# Designing a nanobody against Cmr5

The target is the CRISPR type III-B/RAMP module-associated protein Cmr5, from Bacillota.

Target sequence: MKTTRVGIENGRATFAFEAVKKAKEGGVKDFKAYRSYVKKMPSLIQVNGFGQALAFCFQKGKEYDAIYSTLRDWLKEKYKDKFKDKEFVEVVISLSSAEYRAWTMEALALLNWMRKFADGMAKQGE

Starting nanobody, numbered sequentially along the chain: EVQLVESGGGLVQPGGSLRLSCAASGFSLADVSMIGWVRRAPGKGEELVARILIGLSITSYADSVKGRFTISADISKNTAYLQMNSLRVEDTAVYYCAKGRYSLGDLGGGESYWGQGTLVTVSS

Here is the predicted structure of the unmutated complex.
Amino acid sequence: MKTTRVGIENGRATFAFEAVKKAKEGGVKDFKAYRSYVKKMPSLIQVNGFGQALAFCFQKGKEYDAIYSTLRDWLKEKYKDKFKDKEFVEVVISLSSAEYRAWTMEALALLNWMRKFADGMAKQGE
Amino acid sequence: EVQLVESGGGLVQPGGSLRLSCAASGFSLADVSMIGWVRRAPGKGEELVARILIGLSITSYADSVKGRFTISADISKNTAYLQMNSLRVEDTAVYYCAKGRYSLGDLGGGESYWGQGTLVTVSS
Repeated sequence: MKTTRVGIENGRATFAFEAVKKAKEGGVKDFKAYRSYVKKMPSLIQVNGFGQALAFCFQKGKEYDAIYSTLRDWLKEKYKDKFKDKEFVEVVISLSSAEYRAWTMEALALLNWMRKFADGMAKQGE
Repeated sequence: EVQLVESGGGLVQPGGSLRLSCAASGFSLADVSMIGWVRRAPGKGEELVARILIGLSITSYADSVKGRFTISADISKNTAYLQMNSLRVEDTAVYYCAKGRYSLGDLGGGESYWGQGTLVTVSS
């Protein structure tokens, strides 16, 4: 359908695809590690909370930086007025309960696509 | 005027220690999300060696310095620090303190306030 630009999930799948493609094409040093970390993120968020999962990414760095930045950029595109000069994890921990839940759900939805694309791209070069 | 001034560099033997300071003026570290230390060795690009998310006291280090370097911030003195232990010849570089965002690409971006740096020389 040529006019269906209201993408499924507001362009979420496309954004996730481009992020994973960038990582595969040299955006991260170890794509195998990146894939593994993308697959762990939903559990980290659901068990520890979104803010704690982001703090973990900050502390670990490396391929987690790519995941942190992808989530930040996606949410910043949707909620740019919330960021001002604050770091992503600081923004998340200061959200209202309703906003926190909404942002958590959005992050999980993006990660679901990222996981699928990372698996697909890993089979190409594994 | 917004300013970051690095100090504490010098000549040290391998295995030695140095403590770098980054004094902020024109703004409060309490109002900044993150401070980082970046180094540039002769003929090499920039390397983000340490960063601290000041409000949450969360730190991150490059693998090359993990376990040897410690970043900290003292809001009351408006100063960030880099404690460098077990120094190696490959740690020789000019060290810069920068305020900014999450990654190396974010440090010093729109802010553009890096000091002149402080030279650390580790002679073998």

All structures and binding changes here are computed predictions, not measurements.

## 1. Y102G + L104D

According to the modelling, Y102G + L104D leaves binding about unchanged, so the starting design remains the parent. In CDR3, Tyr102 gives up its packing against target Phe58, Asp65, Tyr68 and Glu87, while Asp104 gains a salt bridge to target Lys76. The effects may offset each other, or both may be small.

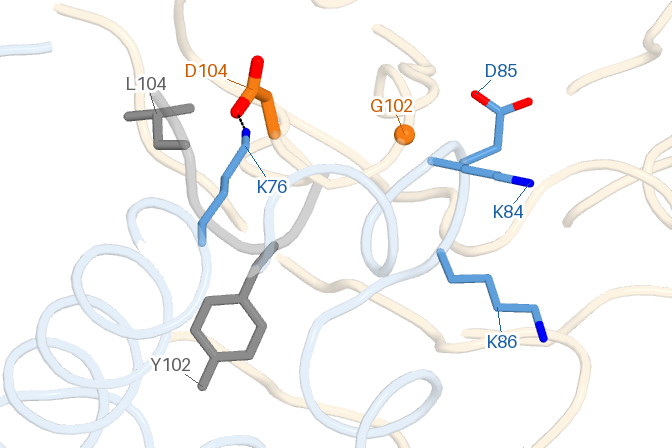
Y102G + L104D near target Lys76 and Asp85, with the parent overlaid on the new pose (old side chains gray, new orange, target blue). Here and below, any dashes link polar atoms that lie close in one sampled model; the discussion ignores those that don't recur across predictions.

## 2. S33T + L56R + T59N

With S33T + L56R + T59N in place, the nanobody is predicted to bind far more loosely. In the parent, CDR1 Ser33 hydrogen-bonds to target Glu90 and the Glu87 backbone, CDR2 Leu56 rests on target Ile93, and Thr59 is peripheral. The candidate has no reliable pose, though charge at a hydrophobic contact is a plausible liability.

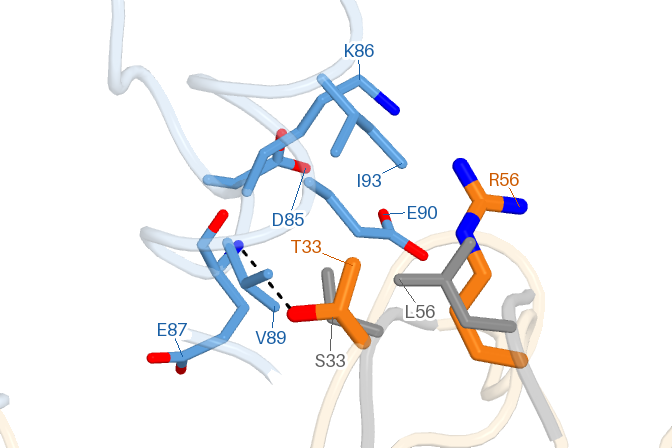
S33T + L56R near target Glu87, Glu90 and Ile93.

## 3. S33D + T59P + Y102D

For S33D + T59P + Y102D, predicted affinity is lower than the parent's. Its placement is uncertain. Both new aspartates would face acidic target residues, including Glu87, which suggests repulsion, and proline may distort CDR2.

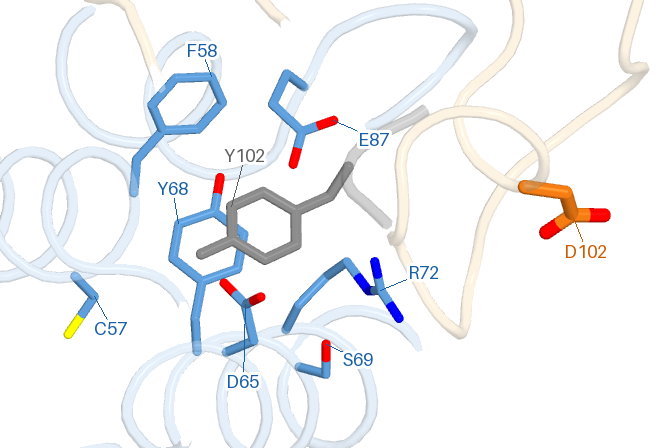
Y102D laid onto the parent's pose, near target Phe58, Asp65 and Glu87.

## 4. L53R + D106G

L53R + D106G behaves in the model as a severely compromised binder. The parent's Leu53 lies against target Phe58, Glu87 and Glu90, and its Asp106 pairs with target Arg72. No dependable pose emerges, and either lost hydrophobic packing or the missing salt bridge could contribute.

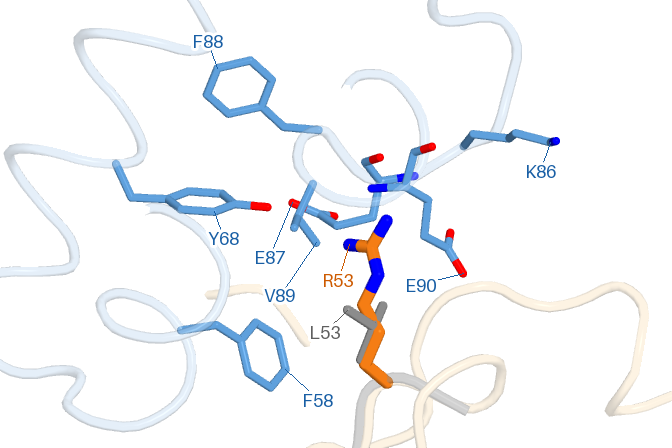
L53R laid onto the parent's pose, near target Phe58, Glu87 and Glu90.

## 5. S33K + L53K

The prediction for S33K + L53K is a large setback. Lysines might seem to complement target Glu87 and Glu90, yet the candidate finds no settled position. Long, charged side chains probably cannot reproduce the close hydrogen bonds of binder Ser33 or the packing of Leu53.

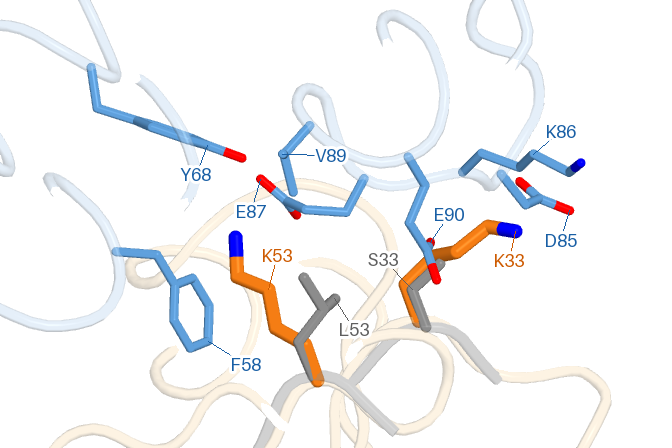
S33K + L53K laid onto the parent's pose, near target Phe58, Glu87 and Glu90.

## 6. S33H + Y102F

The nanobody with S33H + Y102F is expected to bind less avidly than the parent. His33 keeps a hydrogen bond to target Glu90 but loses the one to the Glu87 backbone. Phe102 lacks the hydroxyl that could bond to target Asp65 and makes no lasting contact. The pose shifts, bringing binder Arg101 near the like-charged target Arg72.

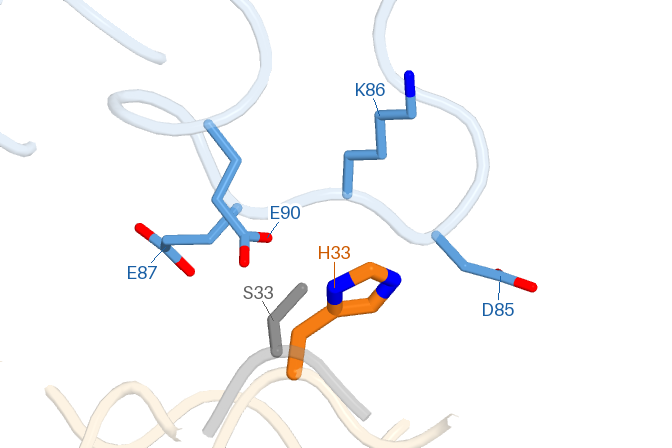
S33H near target Asp85, Lys86, Glu87 and Glu90.

## 7. S57G + R101E + Y102G

The model indicates that S57G + R101E + Y102G leaves binding much the same, and the parent stays. Binder Leu104 takes over the tyrosine's contacts with target Phe58, Asp65 and Tyr68. This may compensate for Glu101 approaching target Asp85 and for Asp106 losing its salt bridge. Position 57 stays off the interface.

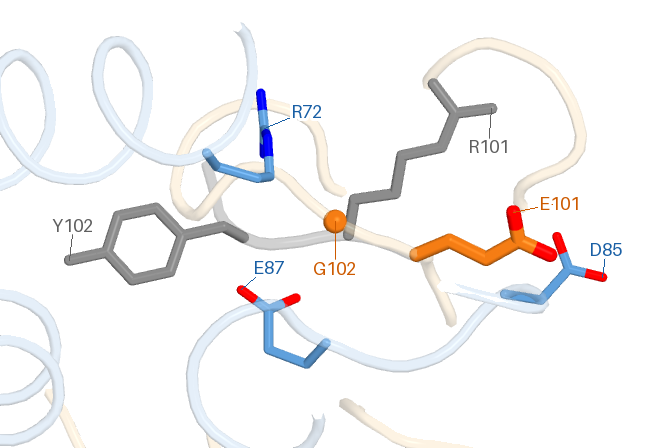
R101E + Y102G near target Arg72, Asp85 and Glu87, with the parent overlaid on the new pose.

## 8. R101G + Y102G

Once R101G + Y102G is introduced, the nanobody is predicted to bind about as before, so the parent is kept. Position 101 only grazes target Glu87 either way, and Gly102 retains the backbone hydrogen bond to it. The tyrosine ring appears dispensable here despite its extensive contacts.

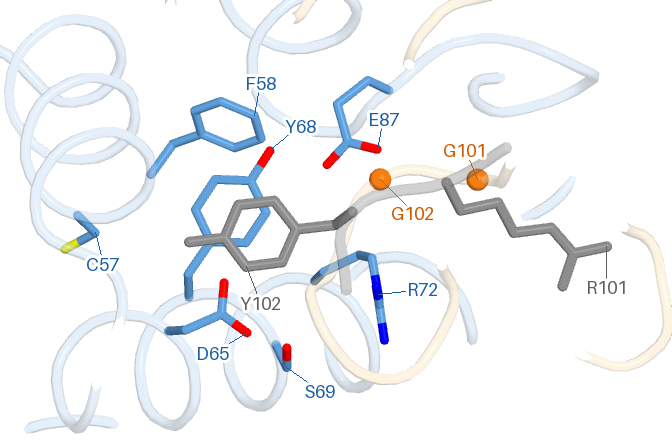
R101G + Y102G near target Phe58, Asp65, Tyr68 and Glu87.

## 9. R51H + I58E + Y102R

Computed affinity for R51H + I58E + Y102R is far below the parent's. Binder Arg51 normally lies on target Phe58 and forms a salt bridge with Asp65, while binder Ile58 covers target Ala55, Phe58 and Gln59. No trustworthy pose results. Histidine may be too short and weakly charged for that bridge, and glutamate too polar for that patch.

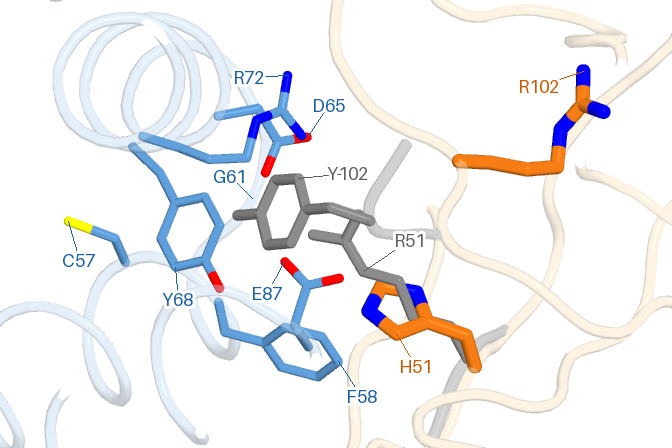
R51H + Y102R laid onto the parent's pose, near target Phe58, Asp65 and Arg72.

## 10. L53I + G100K + R101G

L53I + G100K + R101G is modelled as an improved binder and becomes the parent. Ile53 keeps leucine's contacts with target Phe58, Glu87 and Glu90, Lys100 has no stable partner, and Gly101 brushes target Asp85. Some contacts disappear, including that of binder Ile58 with target Ala55, so the contacts do not explain the gain.

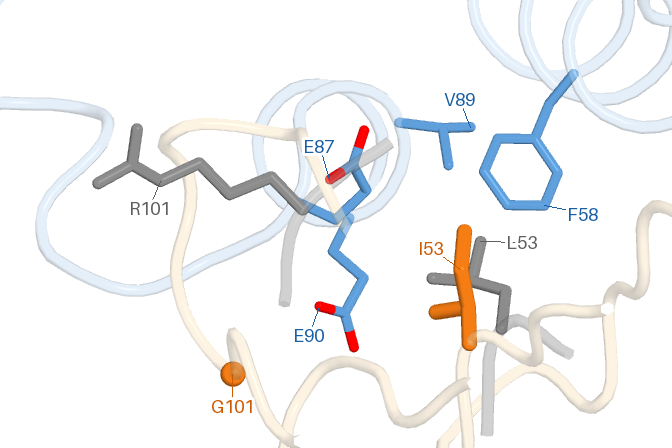
L53I + R101G near target Phe58, Glu87 and Glu90.

## 11. I58L + Y102K

The prediction for I58L + Y102K is an improvement, and both replacements carry forward. Binder Leu58 reaches target Ala55 as well as Phe58 and Gln59, suggesting a better hydrophobic fit. Lys102 rests against target Asp85, as Tyr102 does in the parent, and adds a complementary charge. Either replacement could be responsible.

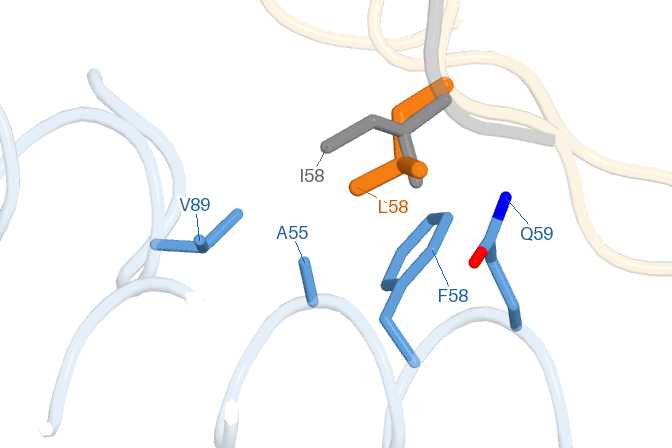
I58L near target Ala55, Phe58 and Gln59.

## 12. I53H + K100S

With I53H + K100S, the nanobody is expected to bind far less avidly than the parent. His53 hydrogen-bonds to target Glu87 but leaves Glu90. Ser100 removes the salt bridge that Lys100 makes to target Glu87 in this parent. The pose shifts, and binder Ser33 loses its bond to target Glu90.

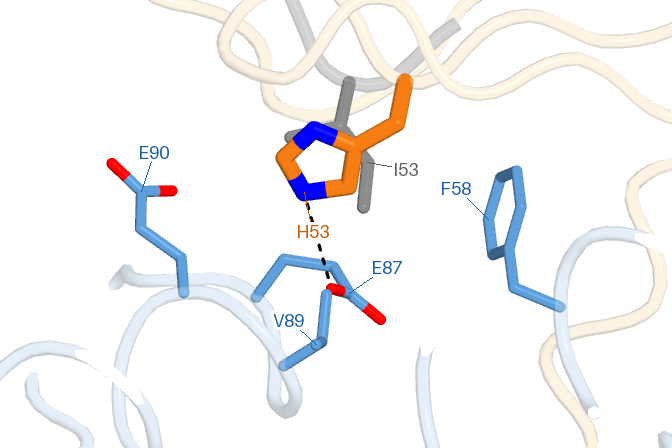
I53H near target Phe58, Glu87 and Glu90.

## 13. G55E + L56F

According to the model, G55E + L56F sharply decreases binding. Phe56 keeps leucine's contacts with target Glu90 and Ile93, but Glu55 puts a negative charge beside that same Glu90. Repulsion is a likely cause, although the bulkier ring may contribute.

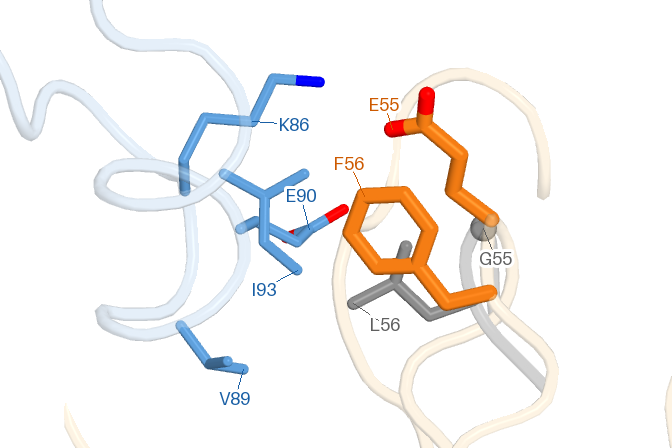
G55E + L56F near target Glu90 and Ile93.

## 14. G55N + L58G

Once it carries G55N + L58G, the nanobody is predicted to bind much more loosely. Asn55 gains a hydrogen bond to target Glu90, while binder Gly58 surrenders nearly all packing against target Ala55, Phe58 and Gln59. The new bond apparently cannot make up for that lost surface.

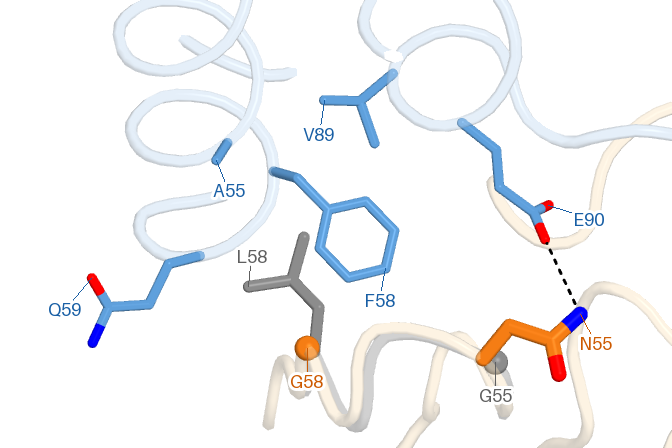
G55N + L58G near target Ala55, Phe58, Gln59 and Glu90.

## 15. R51T + I53R

For R51T + I53R, modelled affinity is far lower than the parent's. The candidate cannot be placed reliably. Threonine cannot form Arg51's salt bridge to target Asp65, and Arg53 again puts charge where an aliphatic side chain meets target Phe58, so both are plausible causes.

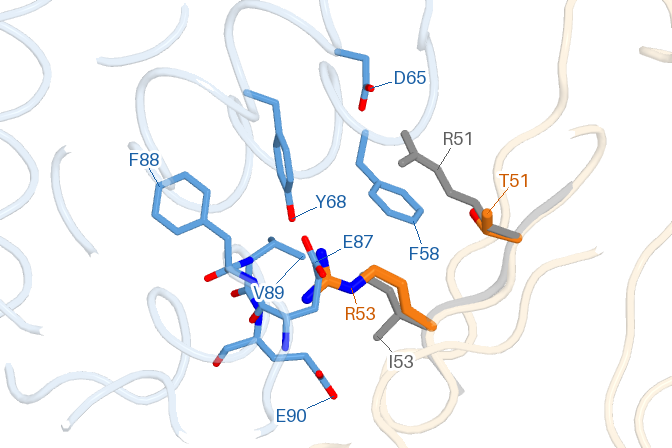
R51T + I53R laid onto the parent's pose, near target Phe58, Asp65 and Glu87.

## 16. L104E + G110L

L104E + G110L behaves as an improved binder in the prediction and becomes the parent. Where Leu104 has no consistent contact, Glu104 lies against target Arg72 and forms a salt bridge with Lys76. Binder Met34 also gains contact with target Glu87. The charge pairing may help, but an indirect effect of Leu110, which stays off the target, cannot be excluded.

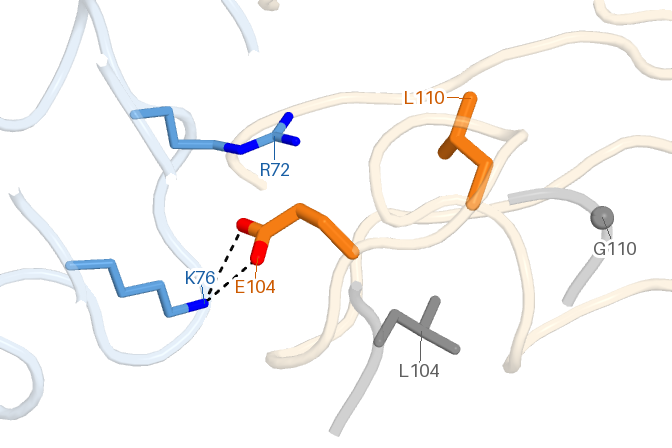
L104E + G110L with target Arg72 and Lys76, and the parent overlaid on the new pose.

## 17. L56I + G101S

The nanobody with L56I + G101S is expected to bind less avidly than the parent. Ile56 still touches target Glu90 but loses Ile93, perhaps because it branches closer to the backbone, and Ser101 has no steady partner. Binder Ser33 loses its hydrogen bonds, although Lys100 gains a salt bridge to target Glu87.

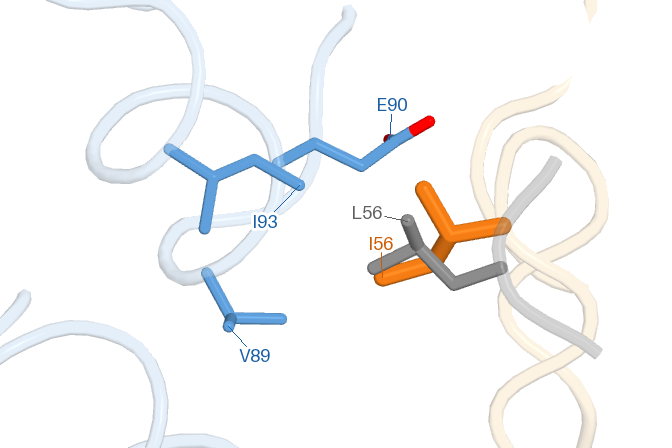
L56I near target Val89, Glu90 and Ile93.

## The final design and what the predictions favor

Candidate 16 is the best overall, with predicted binding far stronger than the starting design's. It carries L53I + I58L + G100K + R101G + Y102K + L104E + G110L.

Final sequence: EVQLVESGGGLVQPGGSLRLSCAASGFSLADVSMIGWVRRAPGKGEELVARIIIGLSLTSYADSVKGRFTISADISKNTAYLQMNSLRVEDTAVYYCAKKGKSEGDLGGLESYWGQGTLVTVSS

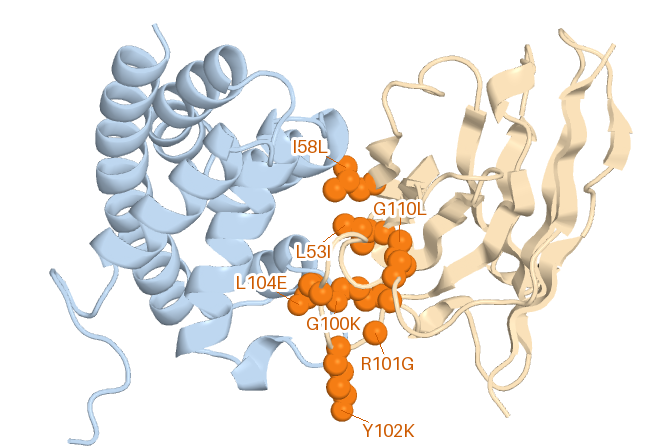
The final complex, with the target pale blue, the binder pale orange and side chains that differ from the start as orange spheres.

The predictions favor aliphatic CDR2 side chains on the target's helical surface: binder Ile53 and Leu58 around target Phe58, and binder Leu56 on target Ile93. Beside them, binder Arg51 supplies the length and charge to pair with target Asp65, and the small Ser33 hydrogen-bonds to target Glu90 and the Glu87 backbone. Binder Met34 and Ser60 also meet target Phe58, and framework Asp63 pairs with target Lys62, though these positions are untested.

CDR3 appears more tolerant. Its favored form sets Lys100 against target Glu87, Lys102 against target Asp85, and Glu104 against target Arg72 and Lys76.

The predictions disfavor charged or polar residues at binder position 53, anything tried larger than serine at 33, shorter residues at 51, glycine or glutamate at 58, and the replacements tried for Gly55 and Leu56. Because every candidate combines replacements, these preferences for individual positions remain inferences.